The target is a MoaD/ThiS family protein from Candidatus Verstraetearchaeota.

Target sequence: MPKVIVKFFQDFRELIGTSVAEIEIENPLEFSNFLKLLSERYQKLKPILEDFENKGSAIILINGRTPFSNSLIKGGEEIAILPMVEGG

Starting nanobody binder, numbered sequentially along the chain: QVQLVESGGGLVQAGGSLRLSCTASGYTDGIASMAWYRQAPGKERELVAAIIRSGRAYYADSVKGRFTISRDNTKNTVSLQMDSLKPEDTAVYYCNAPDLSDIVNYSPEFWGQGTQVTVSS

Structure prediction before any mutation:
């Protein structure tokens, strides 16, 4: 099955307990639906990912680039999750 | 060997307050993060709050503004102050902490035995 690599930096490594996860997907899905999948897998991310669009508590990059909500996740991507720097 | 011990549960009237405490032992480098989960009868265990080493806290929407998580790194203790309690907050509350790992997809966690919180109307 296609895999997506998720890297957790700083605060999120502390919350999750590891820096890297491999997430299997059966079919391509939109970025917003991938975040829901991730939140179901990791409940500790729910308060962060639910507020992502409104409060910007995290920076999320797909292959080093800023995503759109409808960006397609197909497998083979590298997703980085980093804390937002205040005052930004 | 890591152990998490909860205390502070009990019976309280709606609108009241309780303070839960969780003390960790067996960590060599201190606690990276700690979380409180709760499980009501017939429901899945759900995240309530989490706190990381810096003191930054994260809350489920259902408890925002009513619950406050805090930590005392000198005692490896994390507390959950629960104010304005509702019958819906009735659950077994569990303390949770990860064991940091460099292994992909391997994030072992430690759990306390749980403490009952009952909020009567």
């Amino acid at each position: 099955m296609p895999k997506v690599i998720v890297k957790f930096f700083q605060d999120f490594r502390e919350l999750i307990g590891t820096s890297v996860a491999e997430i299997e997907i059966e079919n391509p899905l939109e970025f917003s639906n991938f975040l829901k999948l991730l939140s179901e897998r990791y409940q500790k991310l729910k308060p962060i990912l639910e507020d992502f669009e409104n409060k910007g508590s995290a920076i999320i990059l797909i292959n080093g680039r800023t995503p759109f909500s409808n960006s397609l996740i197909k497998g083979g991507e590298e997703i980085a999750i980093l804390p937002m720097v205040e005052g930004g | 060997q890591v152990q998490l011990v909860e205390s502070g549960g009990g019976l309280v009237q709606a609108g009241g307050s309780l303070r839960l405490s969780c003390t960790a032992s067996g960590y060599t480098d201190g606690i990276a993060s700690m979380a409180w989960y709760r499980q009501a009868p017939g429901k899945e265990r759900e995240l309530v709050a989490a706190i990381i080493r810096s003191g930054r806290a994260y809350y489920a929407d259902s408890v925002k503004g009513r619950f406050t998580i805090s930590r005392d790194n000198t005692k490896n203790t994390v507390s959950l102050q629960m104010d304005s309690l509702k019958p819906e907050d009735t659950a077994v509350y569990y303390c949770n902490a990860p064991d940091l790992s460099d292994i992909v997809n391997y994030s072992p966690e430690f759990w306390g035995q749980g403490t009952q919180v009952t909020v009567s109307s």

All structures and outcomes here are computed predictions, not laboratory measurements.

Q: What does the replacement I52H in the binder's CDR2 do?

A: It causes a large predicted loss, so the starting design remains the current lead. I52 rests against target D11, E14 and L15, whereas the histidine mutant cannot be placed reliably on the target. A polar ring may fit poorly where a branched hydrocarbon meets L15 and the two acidic residues.

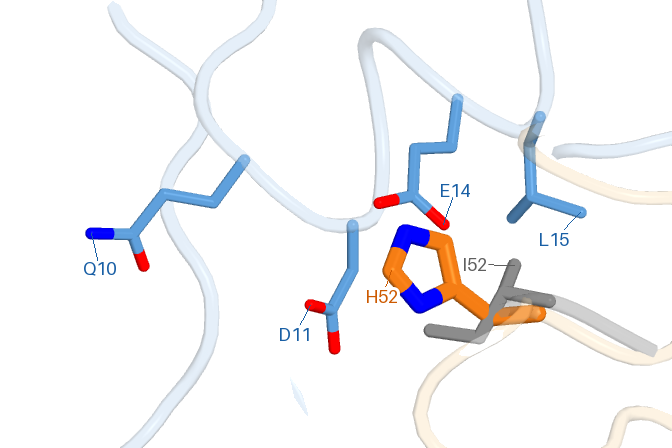
I52H overlaid on the lead's pose near target D11, E14 and L15, with the old side chain gray, the new one orange and target residues blue. Only one of the repeated predictions is pictured each time, with dashes for its possible hydrogen bonds; some don't hold up in repeat predictions, and the text doesn't count them.

Q: How does A50P+S107G, in CDR2 and CDR3, fare?

A: Predicted binding is about the same. P50 sits more firmly against target L15 than alanine does, but G107 gives up serine's hydrogen bond to the target I16 backbone and its packing against T18. Binder S101 and N105 also lose contacts. The effects may cancel, and neither replacement is kept.

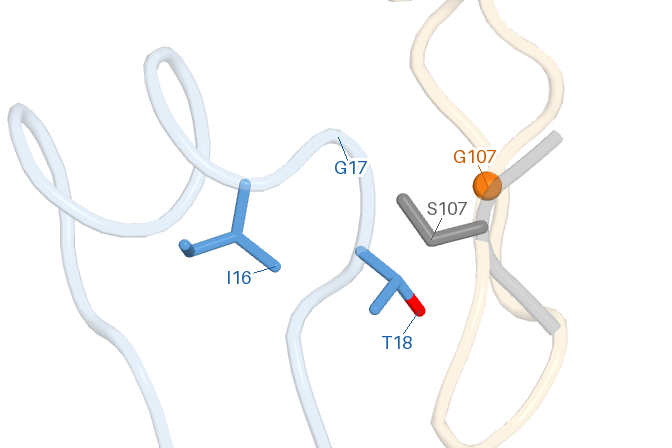
S107G beside target I16, G17 and T18.

Q: What comes of D99L+V104P in CDR3?

A: The pair brings a predicted gain and becomes the current lead. Binder residue 99 only grazes target G17 before and after, while proline takes over valine's contacts with target V20 and E22. Binder S33 gains a hydrogen bond to the target L15 backbone and binder P98 meets target I16, although binder I103 loses its backbone bond to target T18. Proline may stiffen the loop, or removing a charge may help, but neither replacement can be credited alone.

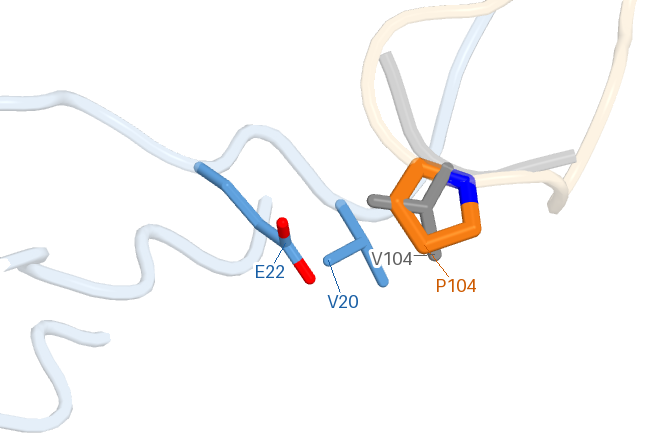
V104P beside target V20 and E22.

Q: What happens with S33T in CDR1?

A: The predicted loss is large. In the current lead, S33 hydrogen-bonds to the backbone of target E14 and L15, near the end of a helix. With threonine, no dependable binding arrangement emerges. Since the hydroxyl is retained, the extra methyl group probably crowds this spot.

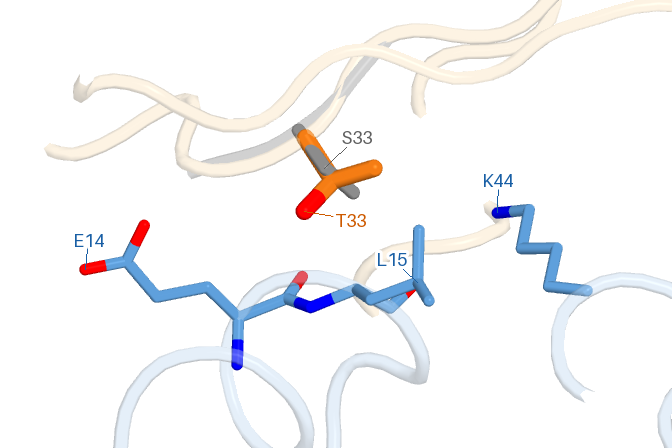
S33T overlaid on the lead's pose near target E14, L15 and K44.

Q: How does S33N compare with the current lead?

A: It too gives a large predicted loss. The mutant's position on the target is uncertain, so no new contacts can be read. Asparagine can form hydrogen bonds, but its amide may be too bulky to approach the target backbone as serine does.

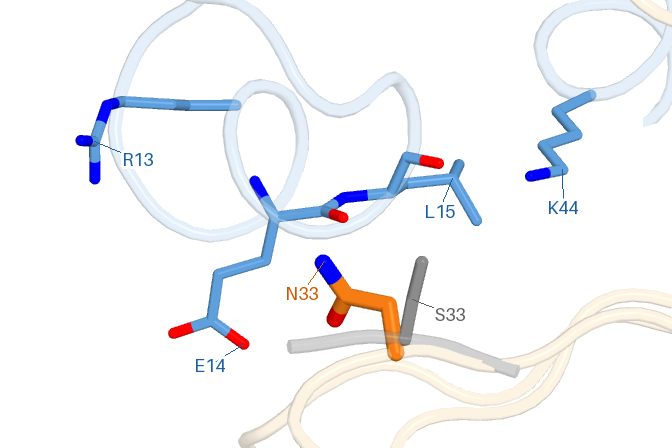
S33N overlaid on the lead's pose near target R13, E14, L15 and K44.

Q: What is the effect of I52N in CDR2?

A: A large predicted loss follows. Isoleucine's fit against target D11, E14 and L15 gives way to a complex that cannot be modelled with confidence. Asparagine is of broadly similar size, which suggests that nonpolar character matters here.

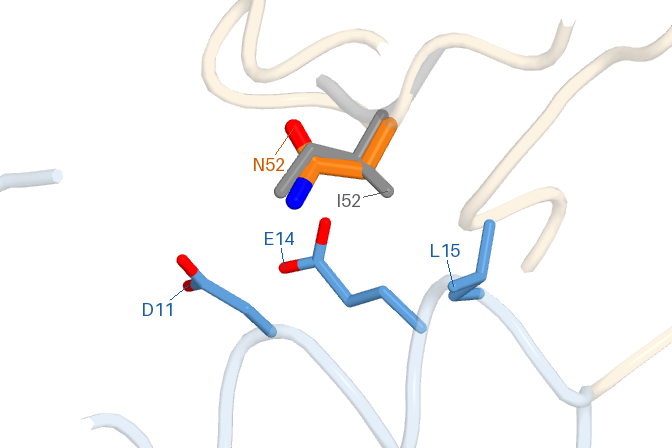
I52N overlaid on the lead's pose near target D11, E14 and L15.

Q: What does S33D do in CDR1?

A: This mutant shows a large predicted loss. It has no trustworthy placement on the target. Aspartate is bigger than serine and, when charged, cannot donate a side-chain hydrogen bond to a backbone carbonyl. It may also be repelled by target E14.

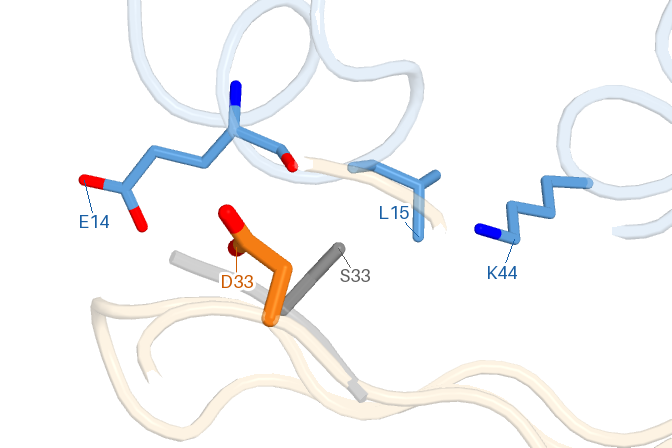
S33D overlaid on the lead's pose near target E14, L15 and K44.

Q: How does Y58S in CDR2 turn out?

A: The result is a large predicted loss. Y58 lies against a nonpolar patch formed by target L15, P47 and I48, and with serine the binding geometry becomes unclear. So short a side chain presumably cannot span the patch as the aromatic ring does.

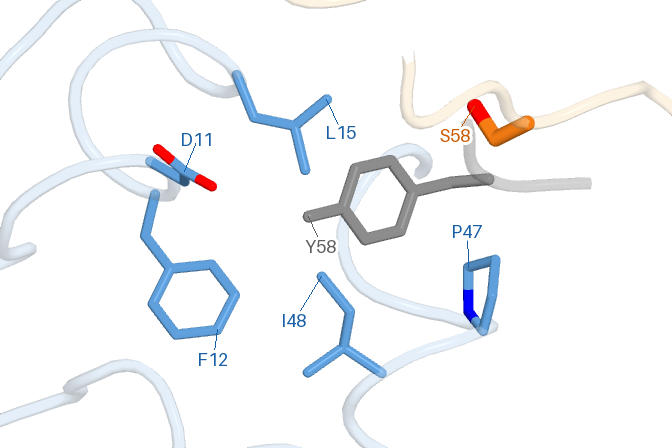
Y58S with target D11, F12, L15, P47 and I48.

Q: What follows from S101T in CDR3?

A: There is a predicted gain, and the replacement joins the current lead. T101 keeps serine's backbone-to-backbone hydrogen bond with target G17 but loses the bond to T18. Binder Y58 now touches and hydrogen-bonds to target D11. Binder S33 settles against target E14 while losing its bond to L15, and binder P98 leaves target I16. The branched threonine may reseat the loop and so act indirectly.

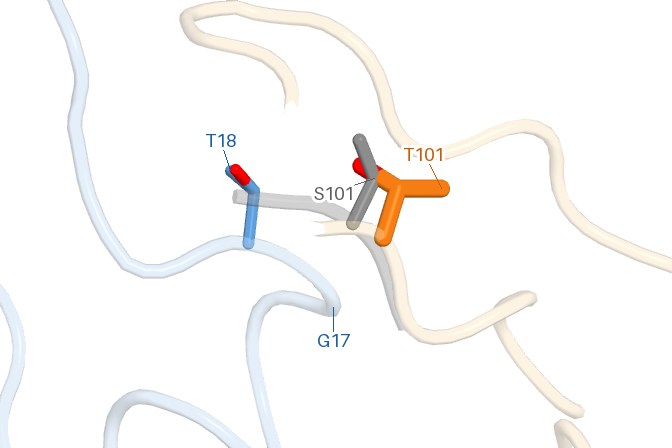
S101T beside target G17 and T18.

Q: What happens with S107A in CDR3?

A: The prediction hardly moves. Alanine loses serine's hydrogen bond to the target I16 backbone but lies against G17 and T18, and binder P98 regains contact with target I16. The hydroxyl appears dispensable, though the current lead keeps serine.

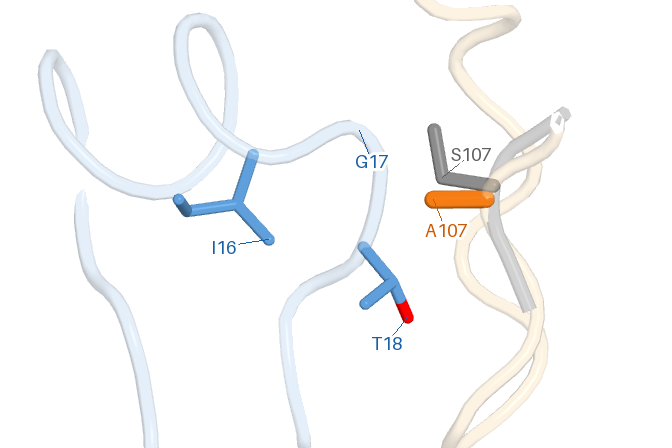
S107A beside target I16, G17 and T18.

Q: How does S33D behave now that the current lead carries T101?

A: Again the predicted loss is large. Serine here contacts target E14 and L15 and hydrogen-bonds to the E14 backbone, while aspartate yields no reliable complex. Threonine, asparagine and aspartate are all larger than serine, so limited room is a plausible shared cause.

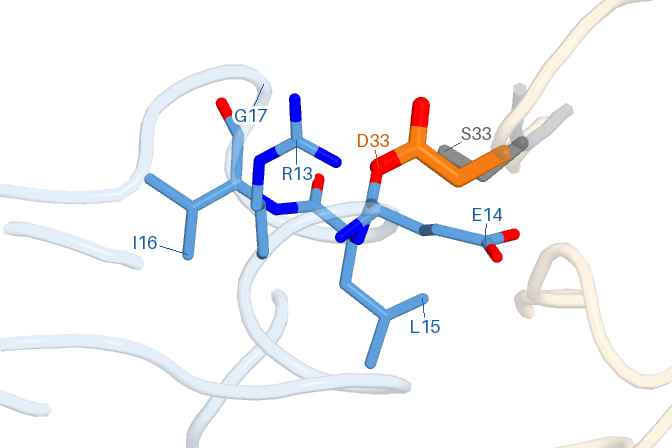
S33D overlaid on the lead's pose near target R13 through G17.

Q: What does I103V in CDR3 change?

A: Predicted binding stays level, and the replacement is not kept. In the current lead, I103 once more has a backbone hydrogen bond to target T18, and valine preserves it. A main-chain contact need not depend on the extra carbon.

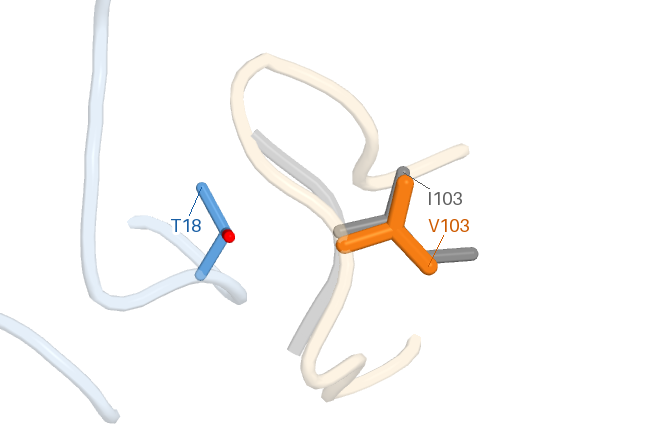
I103V beside target T18.

Q: How does L99E in CDR3 fare?

A: It is neutral in the prediction, so leucine stays. Either side chain only brushes target G17, and binder P98 picks up contact with target I16. Tolerance of glutamate suggests that charge removal alone does not explain the earlier gain from D99L+V104P.

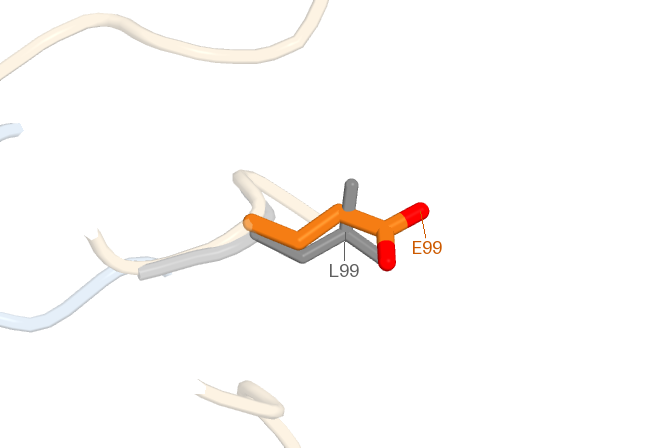
L99E, with no target residue near enough to be drawn.

Q: What is the effect of P98A in CDR3?

A: A predicted gain makes this mutant the current lead. Proline lies against target G17, whereas alanine only skims target K44. Binder S33 trades its contacts with target E14 for hydrogen bonds to the L15 backbone and K44, and binder Y58 loses its bond to target D11. Removing the proline ring may let the loops settle better, though the contacts alone do not clearly explain the gain.

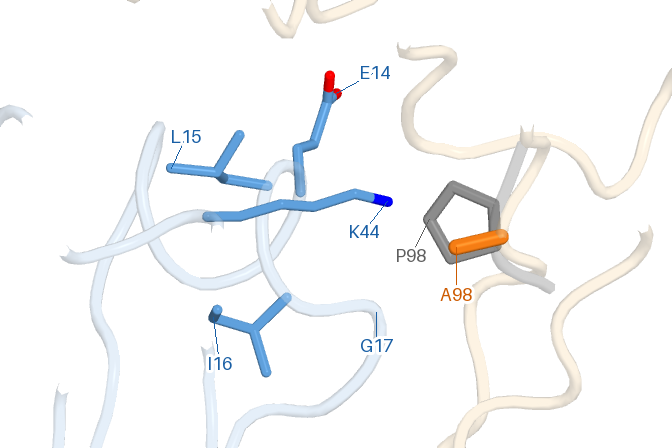
P98A with target E14 through G17 and K44.

Q: What comes of N105G in CDR3?

A: Neither a gain nor a loss is predicted, and asparagine stays. Glycine gives up packing against target A21 and E22 and a hydrogen bond to the E22 backbone. It keeps the backbone pairing with target V20 and adds a backbone bond to T18, so main-chain contacts may be enough here.

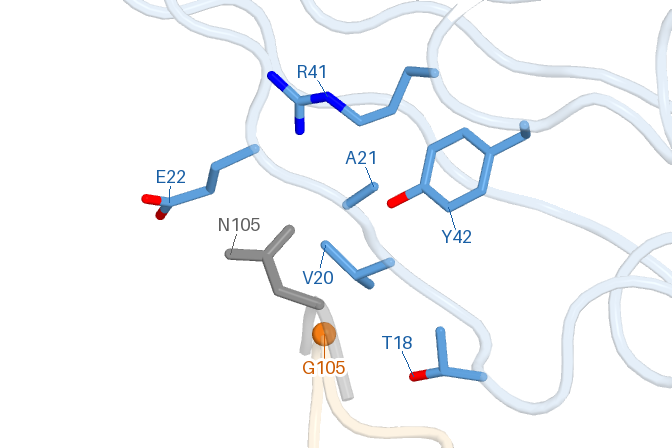
N105G with target T18, V20, A21 and E22.

Q: How does P104D+Y106F in CDR3 compare?

A: Its predicted binding roughly matches the current lead's, and the pair is not carried forward. Aspartate contacts target V20 as proline does, and either aromatic ring at 106 makes only glancing contact with target G17 and T18. Both positions seem permissive.

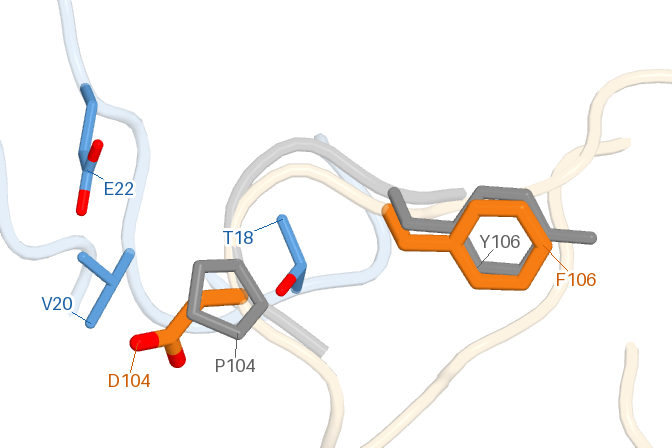
P104D+Y106F near target T18, V20 and E22.

Q: What does I52S+Y106F, in CDR2 and CDR3, do?

A: It produces a predicted loss. Serine exchanges isoleucine's packing against target D11, E14 and L15 for a hydrogen bond to D11. Binder S54 gains hydrogen bonds to target D11 and E14, but binder R56's salt bridge to D11 is reduced to simple contact. F106 remains peripheral and is tolerated in the previous mutant, so I52S is the likelier cause, consistent with the other polar replacements at 52.

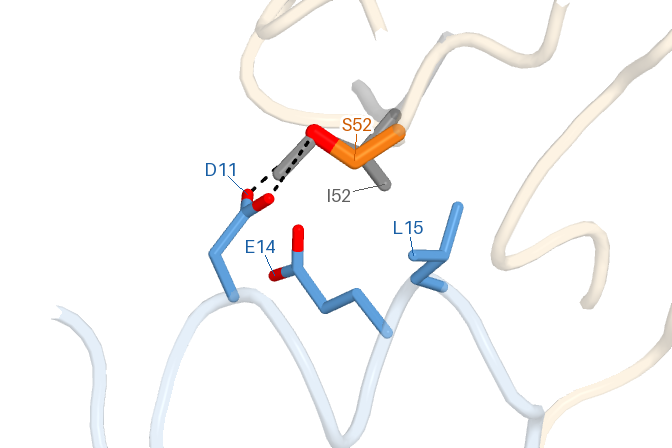
I52S beside target D11, E14 and L15.

Q: What happens with P104W in CDR3?

A: Little changes in predicted binding, so proline stays. Tryptophan reaches target E22 as well as V20, and binder N105 gains a hydrogen bond to E22, while binder R53 loses its backbone bond to target E14. The added bulk seems to be accommodated without net benefit.

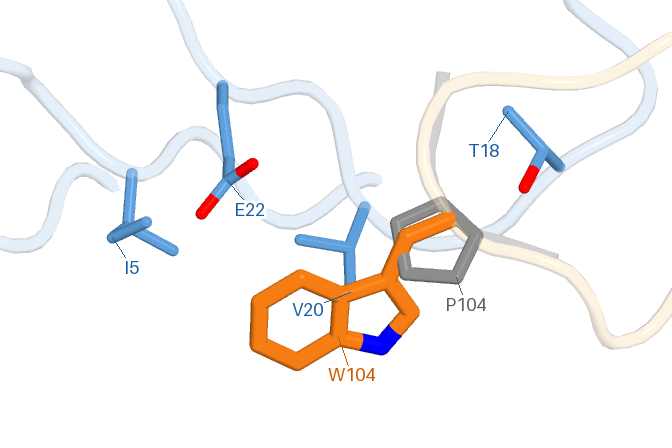
P104W with target I5, T18, V20 and E22.

Q: How does R56N in CDR2 turn out?

A: The prediction is essentially unchanged, and arginine stays. Its salt bridge with target D11 becomes a hydrogen bond from asparagine, and binder R53 loses its backbone bond to target E14. A neutral polar partner for D11 appears sufficient.

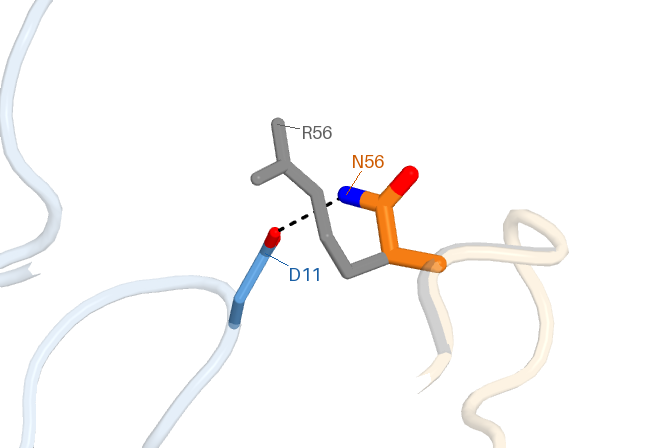
R56N beside target D11.

The best design overall is P98A+D99L+S101T+V104P, with a confidently modelled interface and a large predicted gain over the start.

Its sequence: QVQLVESGGGLVQAGGSLRLSCTASGYTDGIASMAWYRQAPGKERELVAAIIRSGRAYYADSVKGRFTISRDNTKNTVSLQMDSLKPEDTAVYYCNAALLTDIPNYSPEFWGQGTQVTVSS

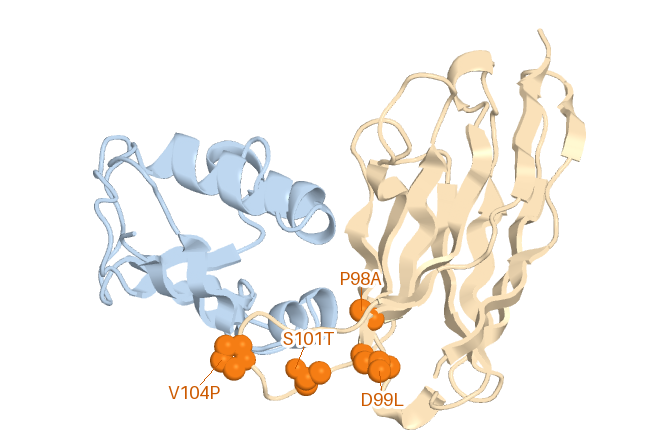
The whole final complex, with the target pale blue, the binder pale orange and side chains that differ from the start as orange spheres.

The predictions favor a binder that fits closely around target E14 and L15, with binder positions 33, 52 and 58 carrying the interface. They favor a small serine at 33 to hydrogen-bond to the target backbone, a nonpolar isoleucine at 52 to cover target D11, E14 and L15, and an aromatic tyrosine at 58 to span target L15, P47 and I48. Binder framework residues Y37, R45 and L47 also meet the target around Q43, but their importance is untested.

Along target G17 to V20, the predictions favor a CDR3 that makes backbone hydrogen bonds, with alanine at 98, threonine at 101, and leucine at 99 together with proline at 104. Binder positions 56, 99 and 103 through 107 accept the alternatives tried, and extra bulk at 104 earns no predicted gain. The changes to avoid are a larger side chain at 33, a polar one at 52, and trading the ring at 58 for a small polar group.